Side-chain swaps in a nanobody against thiol peroxidase

The nanobody covered a largely acidic surface on a thiol peroxidase from Mycoplasmatota, formed by two helices and nearby loops, with a hydrophobic patch among the glutamates. All structures and binding effects described here were computed, and none was measured in an experiment.

Target sequence: MKKLLFGEREVTSNGDEVKLGTVINLRGVKAGTFDESKPVLKNDYTVFTTLPSIDTRVCDLQILRLAEISKEYAEFNYVSFSLDLPTALASYLTEHQVGEIQMFSDYLDKKVSKETNLLVNELQLMNRSVFILDKDNKVVYKQINKQIRENIDFERLVEAMEKISK

Starting nanobody: DVQLVESGGGLVQAGGSLRLSCAASGFTISDYRTYWGRQAPGKGREWVSGIFGRGSFAAYASSVKGRFTISRDNAKNTLYLQMNNLKPEDTALYYCARGVNIGGRLEIYWGQGTQVTVSS

Here is the predicted structure of the unmutated complex.
């Protein structure tokens, strides 16, 4: 169990940060659908990001920046998870260009949230994070926020992507 | 015939500045992400800074953030790296590169490089 911040409020995750080398089982309900599925992973490496709720300013900026990155770094897969309902994600997609990002909801059983220890116990939302996974879905890079409301550091992500793709 | 030709390297004292140029031909520089890399003696290649083909997003390795500035002149089809407050550890062969995704695989075209040597 790990202490986190949500603004000035102290909250907790459901476990310790996953370690490099951890295998993540990506499955959830794709935006605008009703059934569980897996993301389509056509490339060797995956940028896997999580966020508390798509309808906040920080989450919106996170998705829009990652969408821009996805167009420049098309050699990666891009997958987003949150506990938003699939219909809320679908509404977001009608209003925004998300590039190559496949957006998934973990709302049914929160399995990805729980298995990655990204579930915020007090809020029942996902923490903010970004990972790079290899072709076996093993974590090779992680950035997991201690302050949930802070932006992702996308320069560090791009630096990691450049090191990994070379 | 894709070509990337670097220039502007040299010997400079610590704290000094250099501006590197990379003249591109055989492709339009603003259609691709492009970047600077470097290789110090006995070390692997290190990504230094990159710029998106479209838009204005530029990113820097943490070791150079705040000291180096990447830019491009699309009319001259040229990429630049302004290097300020140089340190001995910046000594390396600097080269520009173009990344191309082909069928899910990254292919990289490198220039030949220009030597930067920073004396203490």
């Amino acid at each position: 169990m790990k202490k986190l911040l949500f603004g000035e409020r102290e909250v907790t995750s459901n476990g310790d940060e996953v370690k490099l080398g951890t295998v993540i089982n990506l499955r959830g309900v794709k935006a605008g659908t009703f059934d569980e599925s897996k993301p389509v992973l056509k490339n060797d490496y995956t940028v896997f990001t999580t966020l508390p709720s798509i309808d906040t300013r920080v989450c919106d900026l996170q998705i829009l920046r990652l969408a821009e990155i996805s167009k420049e770094y098309a050699e990666f897969n891009y997958v987003s998870f949150s506990l938003d309902l699939p219909t809320a994600l679908a509404s977001y997609l009608t209003e925004h260009q998300v590039g190559e990002i496949q957006m998934f909801s973990d709302y049914l059983d929160k399995k990805v949230s729980k298995e990655t220890n990204l579930l915020v116990n007090e809020l029942q939302l996902m923490n903010r994070s970004v990972f790079i996974l290899d072709k076996d879905n093993k974590v090779v890079y992680k950035q997991i926020n201690k302050q949930i409301r802070e932006n992702i550091d996308f320069e560090r992500l791009v630096e990691a992507m450049e090191k990994i793709s070379k | 015939d894709v070509q990337l030709v670097e220039s502007g390297g040299g010997l400079v004292q610590a704290g000094g500045s250099l501006r590197l140029s990379c003249a591109a031909s055989g492709f339009t520089i603003s259609d691709y992400r492009t970047y600077w890399g470097r290789q110090a003696p006995g070390k692997g290649r290190e990504w230094v800074s990159g710029i998106f083909g479209r838009g204005s997003f530029a990113a820097y390795a943490s070791s150079v953030k705040g000291r180096f500035t990447i830019s491009r002149d699309n009319a001259k089809n040229t990429l630049y790296l302004q290097m300020n407050n140089l340190k001995p550890e910046d000594t390396a062969l600097y080269y520009c590169a173009r990344g191309v995704n082909i069928g899910g695989r990254l292919e990289i075209y490198w220039g030949q490089g220009t030597q930067v040597t920073v004396s203490s």

Residues are numbered sequentially along each chain, without an antibody numbering scheme. At the start, the binder's CDR2 loop laid F52 against target E68, I69, E72 and Y73, while R33 in CDR1 formed a salt bridge with target E75. Binder framework residues, including W47 and K65, met the other helix between target E155 and E162. Each candidate was made from, and compared with, the best design so far, called the working design.

1. The swap G104R in CDR3 was predicted to impair binding. The glycine had only grazed target N43 and E75. Arginine added length and charge at the cost of backbone freedom, but the candidate could not be placed reliably on the target, leaving the cause unclear.

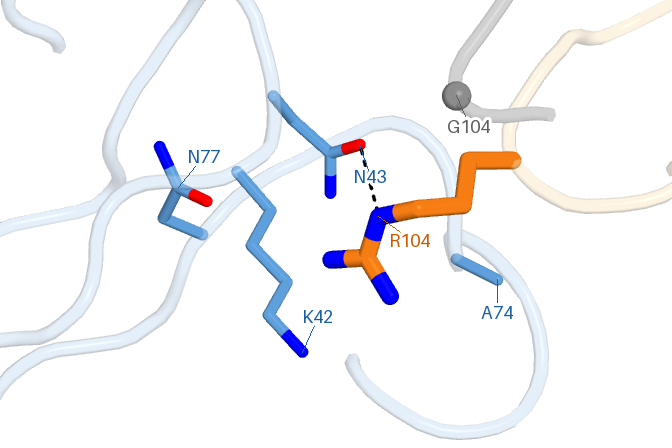
G104R is shown near target K42, N43, A74 and N77, with the old side chain gray, the new one orange and target residues blue. Dashes in these pictures mark polar contacts in a single prediction; a bond that most other predictions lack is treated as absent in the text.

2. Combining F52Y and G53R in CDR2 with G104H was expected to hurt greatly. Binder F52 had rested against target I69 and its neighbors, and the G53 backbone had hydrogen-bonded to target E72. No dependable pose emerged. An added hydroxyl and a long side chain may have crowded this patch, though no single swap could be blamed.

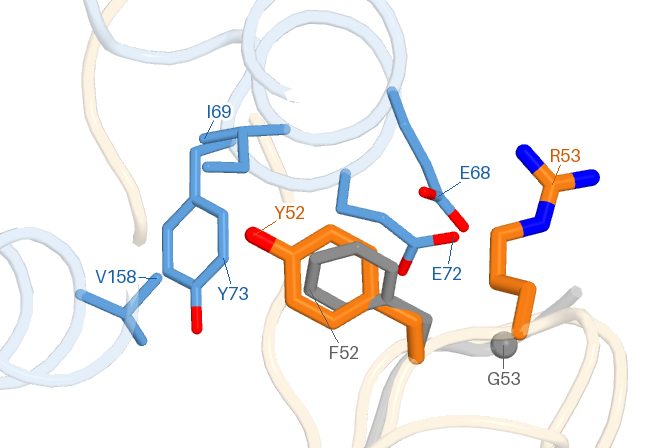
F52Y and G53R are overlaid on the earlier pose beside target E68, I69, E72 and Y73.

3. With R33E, A58V and A59Q, the nanobody was far less likely to bind, by the model. Binder R33 had paired with target E75, while in CDR2, A58 had brushed target E155 and A59 had touched V158. The new contacts were uncertain, but reversing a positive charge among glutamates plausibly caused repulsion.

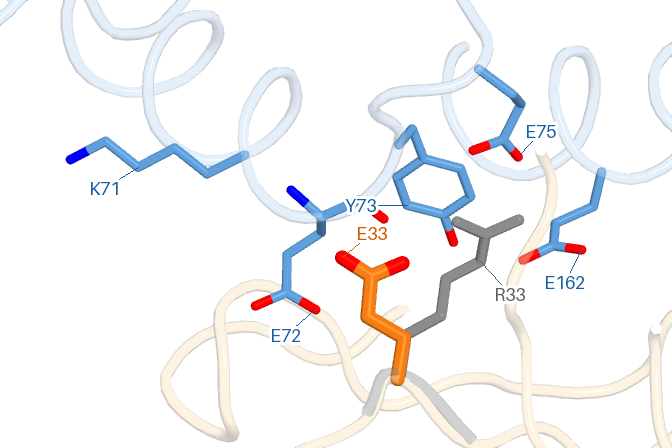
R33E is laid onto the earlier pose among target E72, Y73, E75 and E162.

4. A candidate carrying R33V, G104T and I108W was predicted to be strongly deleterious. Valine could not reproduce the arginine's salt bridge, and tryptophan added bulk in CDR3 where I108 had met target K166. Either might have mattered, as might the loss of glycine, but the modelled complex was too uncertain to tell.

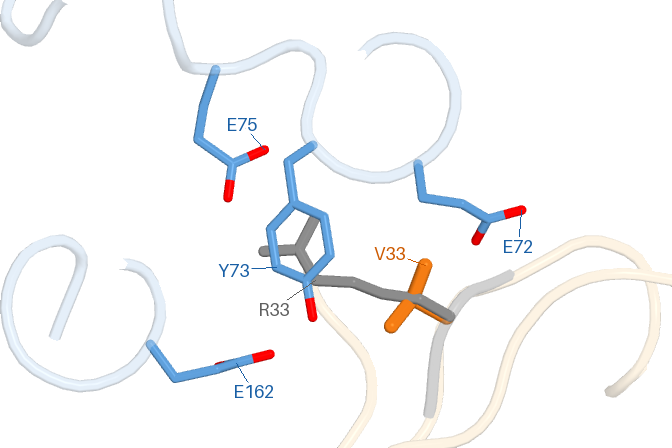
R33V appears on the earlier pose with target E72, Y73, E75 and E162.

5. On its own, L106T in CDR3 was predicted to impair binding severely. The leucine had leaned on target S165. Threonine is shorter and more polar and may have lost that contact, although no trustworthy pose was available to show it.

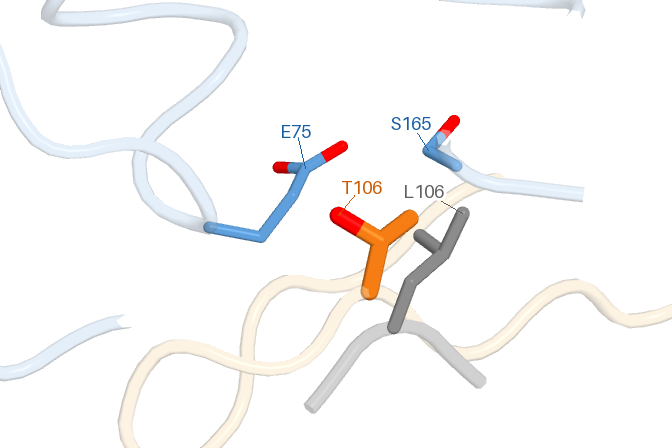
L106T is superimposed on the earlier pose near target E75 and S165.

6. The CDR2 pair G53H and F57Q was predicted to be highly damaging. Binder G53 had bonded to target E72, and F57 had lain against target R65. The candidate's placement was unresolved. Histidine may have been too large, or glutamine a poor substitute for an aromatic face against arginine.

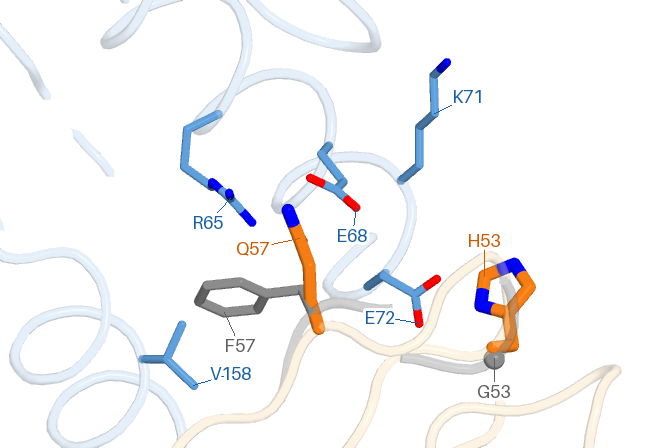
F57Q and G53H are set on the earlier pose near target R65, E68, K71 and E72.

7. The single swap G53A was predicted to improve binding greatly. Alanine kept the same backbone hydrogen bond to target E72, so the contacts alone did not explain the gain. Because alanine allows fewer backbone conformations than glycine, it may have steadied CDR2 in a suitable shape while adding little bulk. This candidate became the working design.

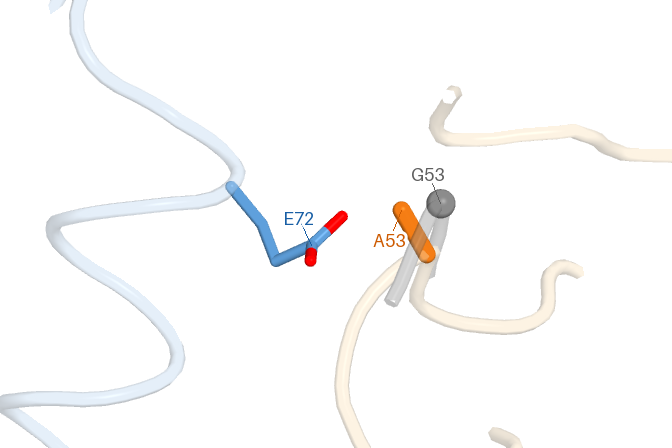
G53A is shown beside target E72.

8. Adding R33N and L106F made binding much less likely, by the model. In the working design, R33 had engaged target E72, Y73 and E75, and L106 had also rested on E75. No reliable arrangement was found for the candidate. Asparagine lacks arginine's reach and charge, a plausible cause, though the larger ring at 106 may have contributed.

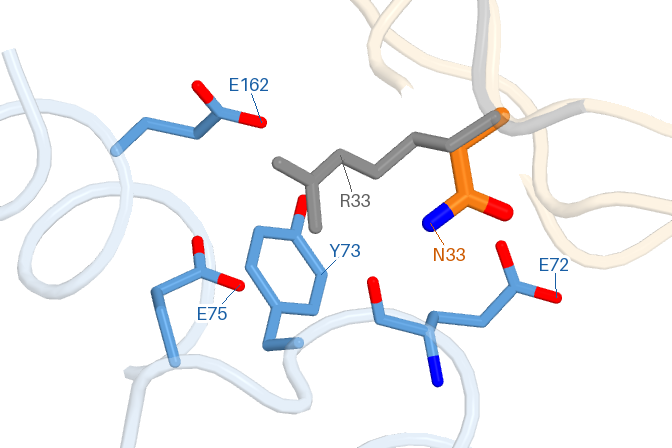
R33N is overlaid on the earlier pose with target E72, Y73, E75 and E162.

9. Together, G104R and L106T were predicted to be beneficial. Where glycine had made only glancing contact, R104 lay against target K42 and N43 and hydrogen-bonded to N43. T106 replaced leucine's packing on target E75 with a hydrogen bond, a natural role for a hydroxyl beside a carboxylate. Elsewhere, binder R33 traded its salt bridge with target E75 for one with E162, and binder N101 gained a hydrogen bond to the target K71 backbone. Each swap had been unfavorable alone in the starting design, so their value apparently depended on each other, on A53, or on both. The pair was carried forward.

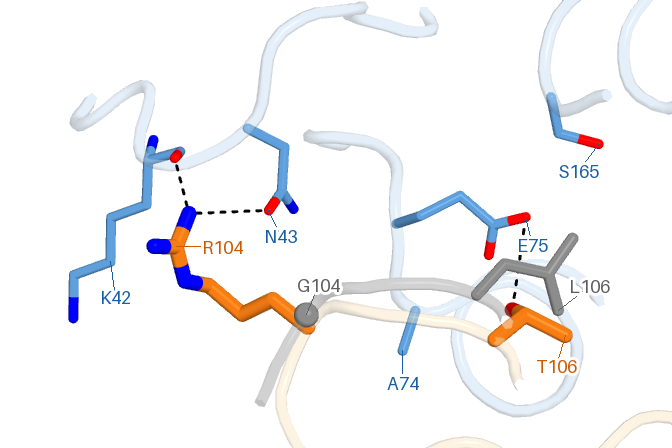
G104R and L106T are shown with target K42, N43, A74, E75 and S165.

10. R33A with S56R was expected to hurt badly. Binder R33 had formed salt bridges with target E72 and E162, and S56 in CDR2 had hydrogen-bonded to target E68. Although the new geometry was uncertain, alanine could not keep those bridges, and an arginine placed elsewhere evidently did not rescue the candidate.

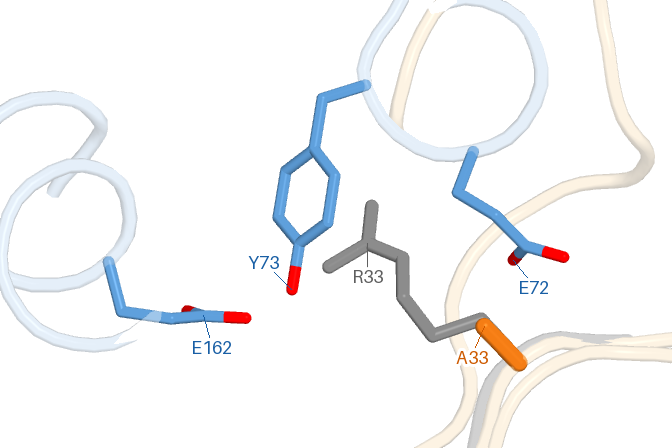
R33A is placed on the earlier pose near target E72, Y73 and E162.

11. The swaps S56R, F57N and N101T were predicted to be severely deleterious. They altered the serine bonded to target E68, the ring resting on target R65, F154 and E155, and the CDR3 asparagine that met target K71 and A74. Lost aromatic packing was one possible cause, but without a credible pose the effects could not be separated.

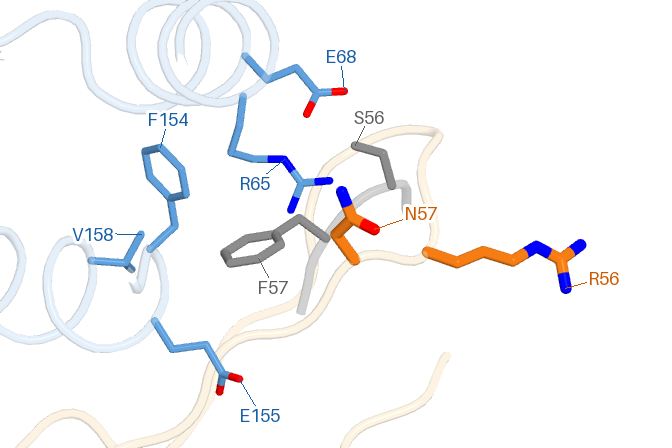
F57N and S56R are laid onto the earlier pose beside target R65, E68, F154 and E155.

12. By the model, a candidate with F57W, N101H and R104I was far less likely to bind. Tryptophan and histidine enlarged residues that already touched the target, while isoleucine offered no polar side chain to target N43. The complex was poorly defined, so crowding and lost hydrogen bonds remained conjectures.

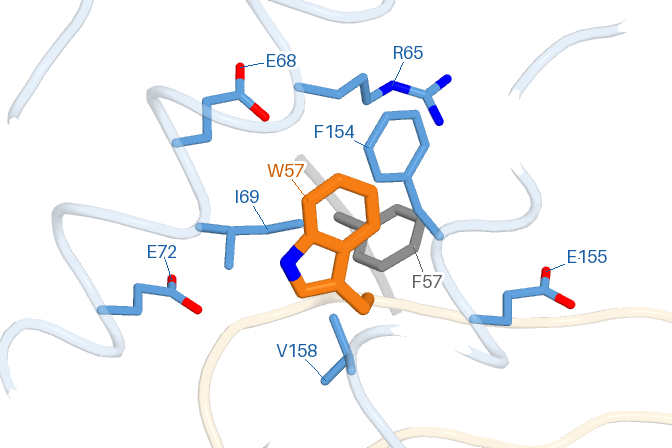
F57W is shown among target R65, E68, I69, F154 and E155.

13. The combination of A58I, G99A and I108A was predicted to be advantageous. Like the alanine before it, I58 only skimmed target E155, and CDR3 positions 99 and 108 had no lasting target contact before or after. Binder R33 gained a hydrogen bond to target Y73. The benefit may have come indirectly through loop shape, with no swap individually credited, and all three entered the working design.

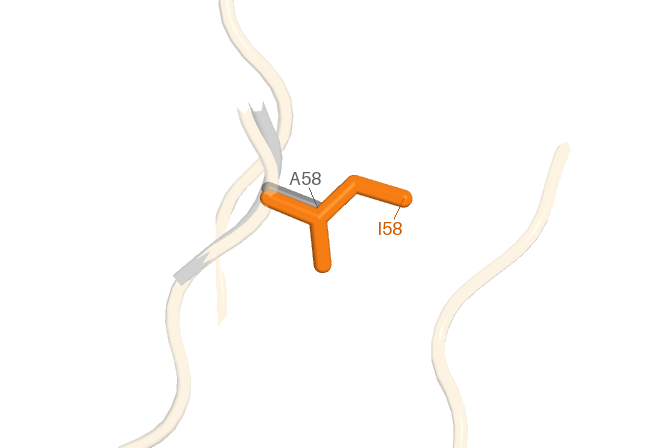
A58I is shown with no target residue close enough to be drawn.

14. F52H and R104I were predicted to impair binding sharply. H52 still touched target I69, E72 and Y73 but no longer E68. I104 made only faint contact, giving up the hydrogen bonds that R104 had made with target N43 and the backbones of K42 and E75. Binder R33 also lost its salt bridge to target E72, and binder S62 lost a hydrogen bond to target E159 while gaining contact with R156. A smaller, more polar central ring and a nonpolar residue at 104 may both have loosened the interface.

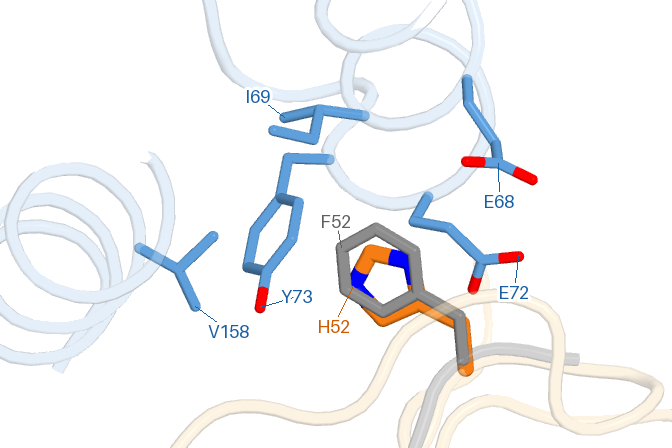
F52H is shown against target E68, I69, E72, Y73 and V158.

15. Pairing F57I with A59H was expected to hurt substantially. I57 kept contact with target R65 and reached I69, but left F154 and E155. H59 kept target V158 and exchanged E155 for E162. Binder A53 and Y60 lost backbone hydrogen bonds to target E72 and E155, respectively, and binder W47 came away from target V158. New contacts from binder F52 to target V158 and binder K65 to target E159 did not compensate, suggesting that the reshaped CDR2 had shifted the fit.

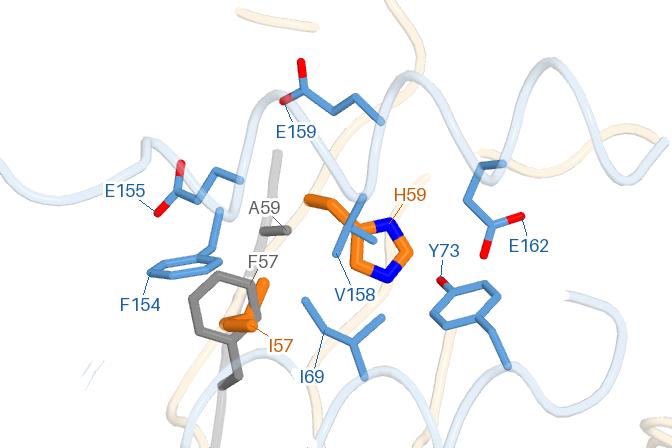
F57I and A59H are shown with target I69, F154, E155, V158 and E162.

16. R33Q together with F52Y was predicted to be very damaging. Binder R33 had linked target E72, Y73 and E162, and F52 had covered the adjoining patch. The model settled on no clear pose. Neutral glutamine could not form the salt bridges, and tyrosine's hydroxyl may have been hard to accommodate.

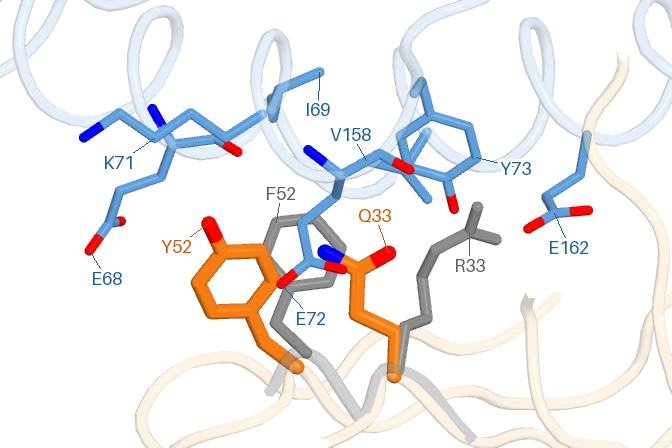
R33Q and F52Y are overlaid on the earlier pose near target E68, I69, E72, Y73 and E162.

17. The CDR3 swaps R104N and E107Q were predicted to be about neutral. N104 still touched and hydrogen-bonded to target N43, though R104's contacts with target K42 and E75 were gone. Position 107 made no persistent contact in either form. A polar contact with N43 may have sufficed in this setting, and the working design stayed unchanged.

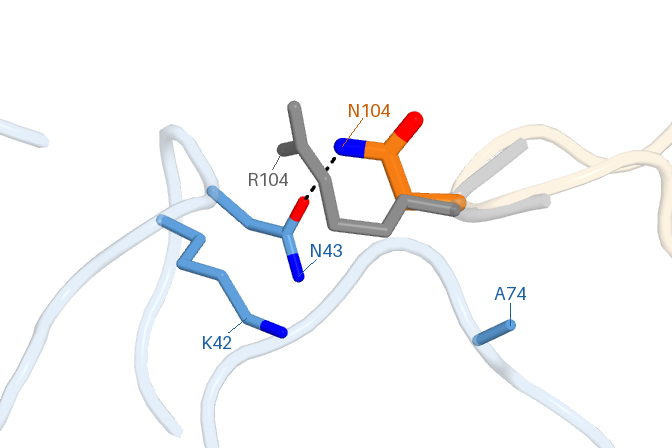
R104N is shown beside target K42, N43 and A74.

The best design overall was candidate 13, which carried G53A, A58I, G99A, G104R, L106T and I108A. Its interface was modelled with confidence, and it was predicted to be far more likely to bind than the start.

Final nanobody: DVQLVESGGGLVQAGGSLRLSCAASGFTISDYRTYWGRQAPGKGREWVSGIFARGSFIAYASSVKGRFTISRDNAKNTLYLQMNNLKPEDTALYYCARAVNIGRRTEAYWGQGTQVTVSS

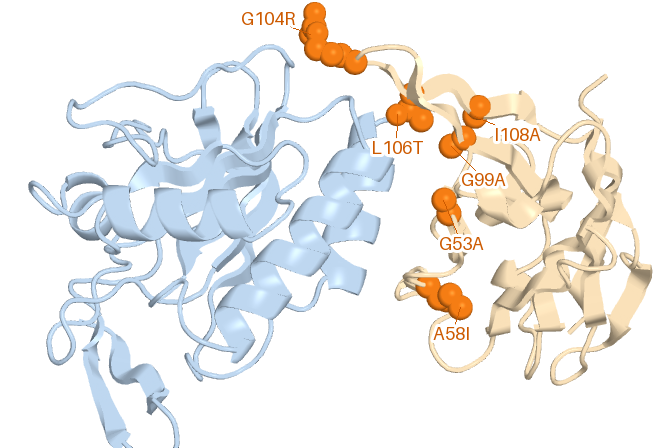
The whole final complex is shown with the target pale blue, the binder pale orange and the side chains that differ from the start as orange spheres.

Against this target, the predictions favored a binder with arginine at 33 to reach target E72, Y73 and E162, and phenylalanines at 52 and 57 to cover the helical surface around target I69 and F154. Every candidate that replaced one of these fared much worse, although each also carried other swaps. Small residues suited binder positions 53 and 59, and alanine at 53 gave the only gain traced to a single swap. Binder framework residues W47, Y60, S62 and K65 held the helix spanning target E155 to E162 and were never varied.

In CDR3, the predictions favored hydrogen-bonding side chains once A53 was present: threonine at 106 for target E75, together with arginine at 104 for target N43, where asparagine also appeared tolerated. They argued against combinations that removed the positive charge at binder position 33, changed the size or polarity of the CDR2 rings, put bulky residues at 53 or 59, or placed arginine at 56 or isoleucine at 104.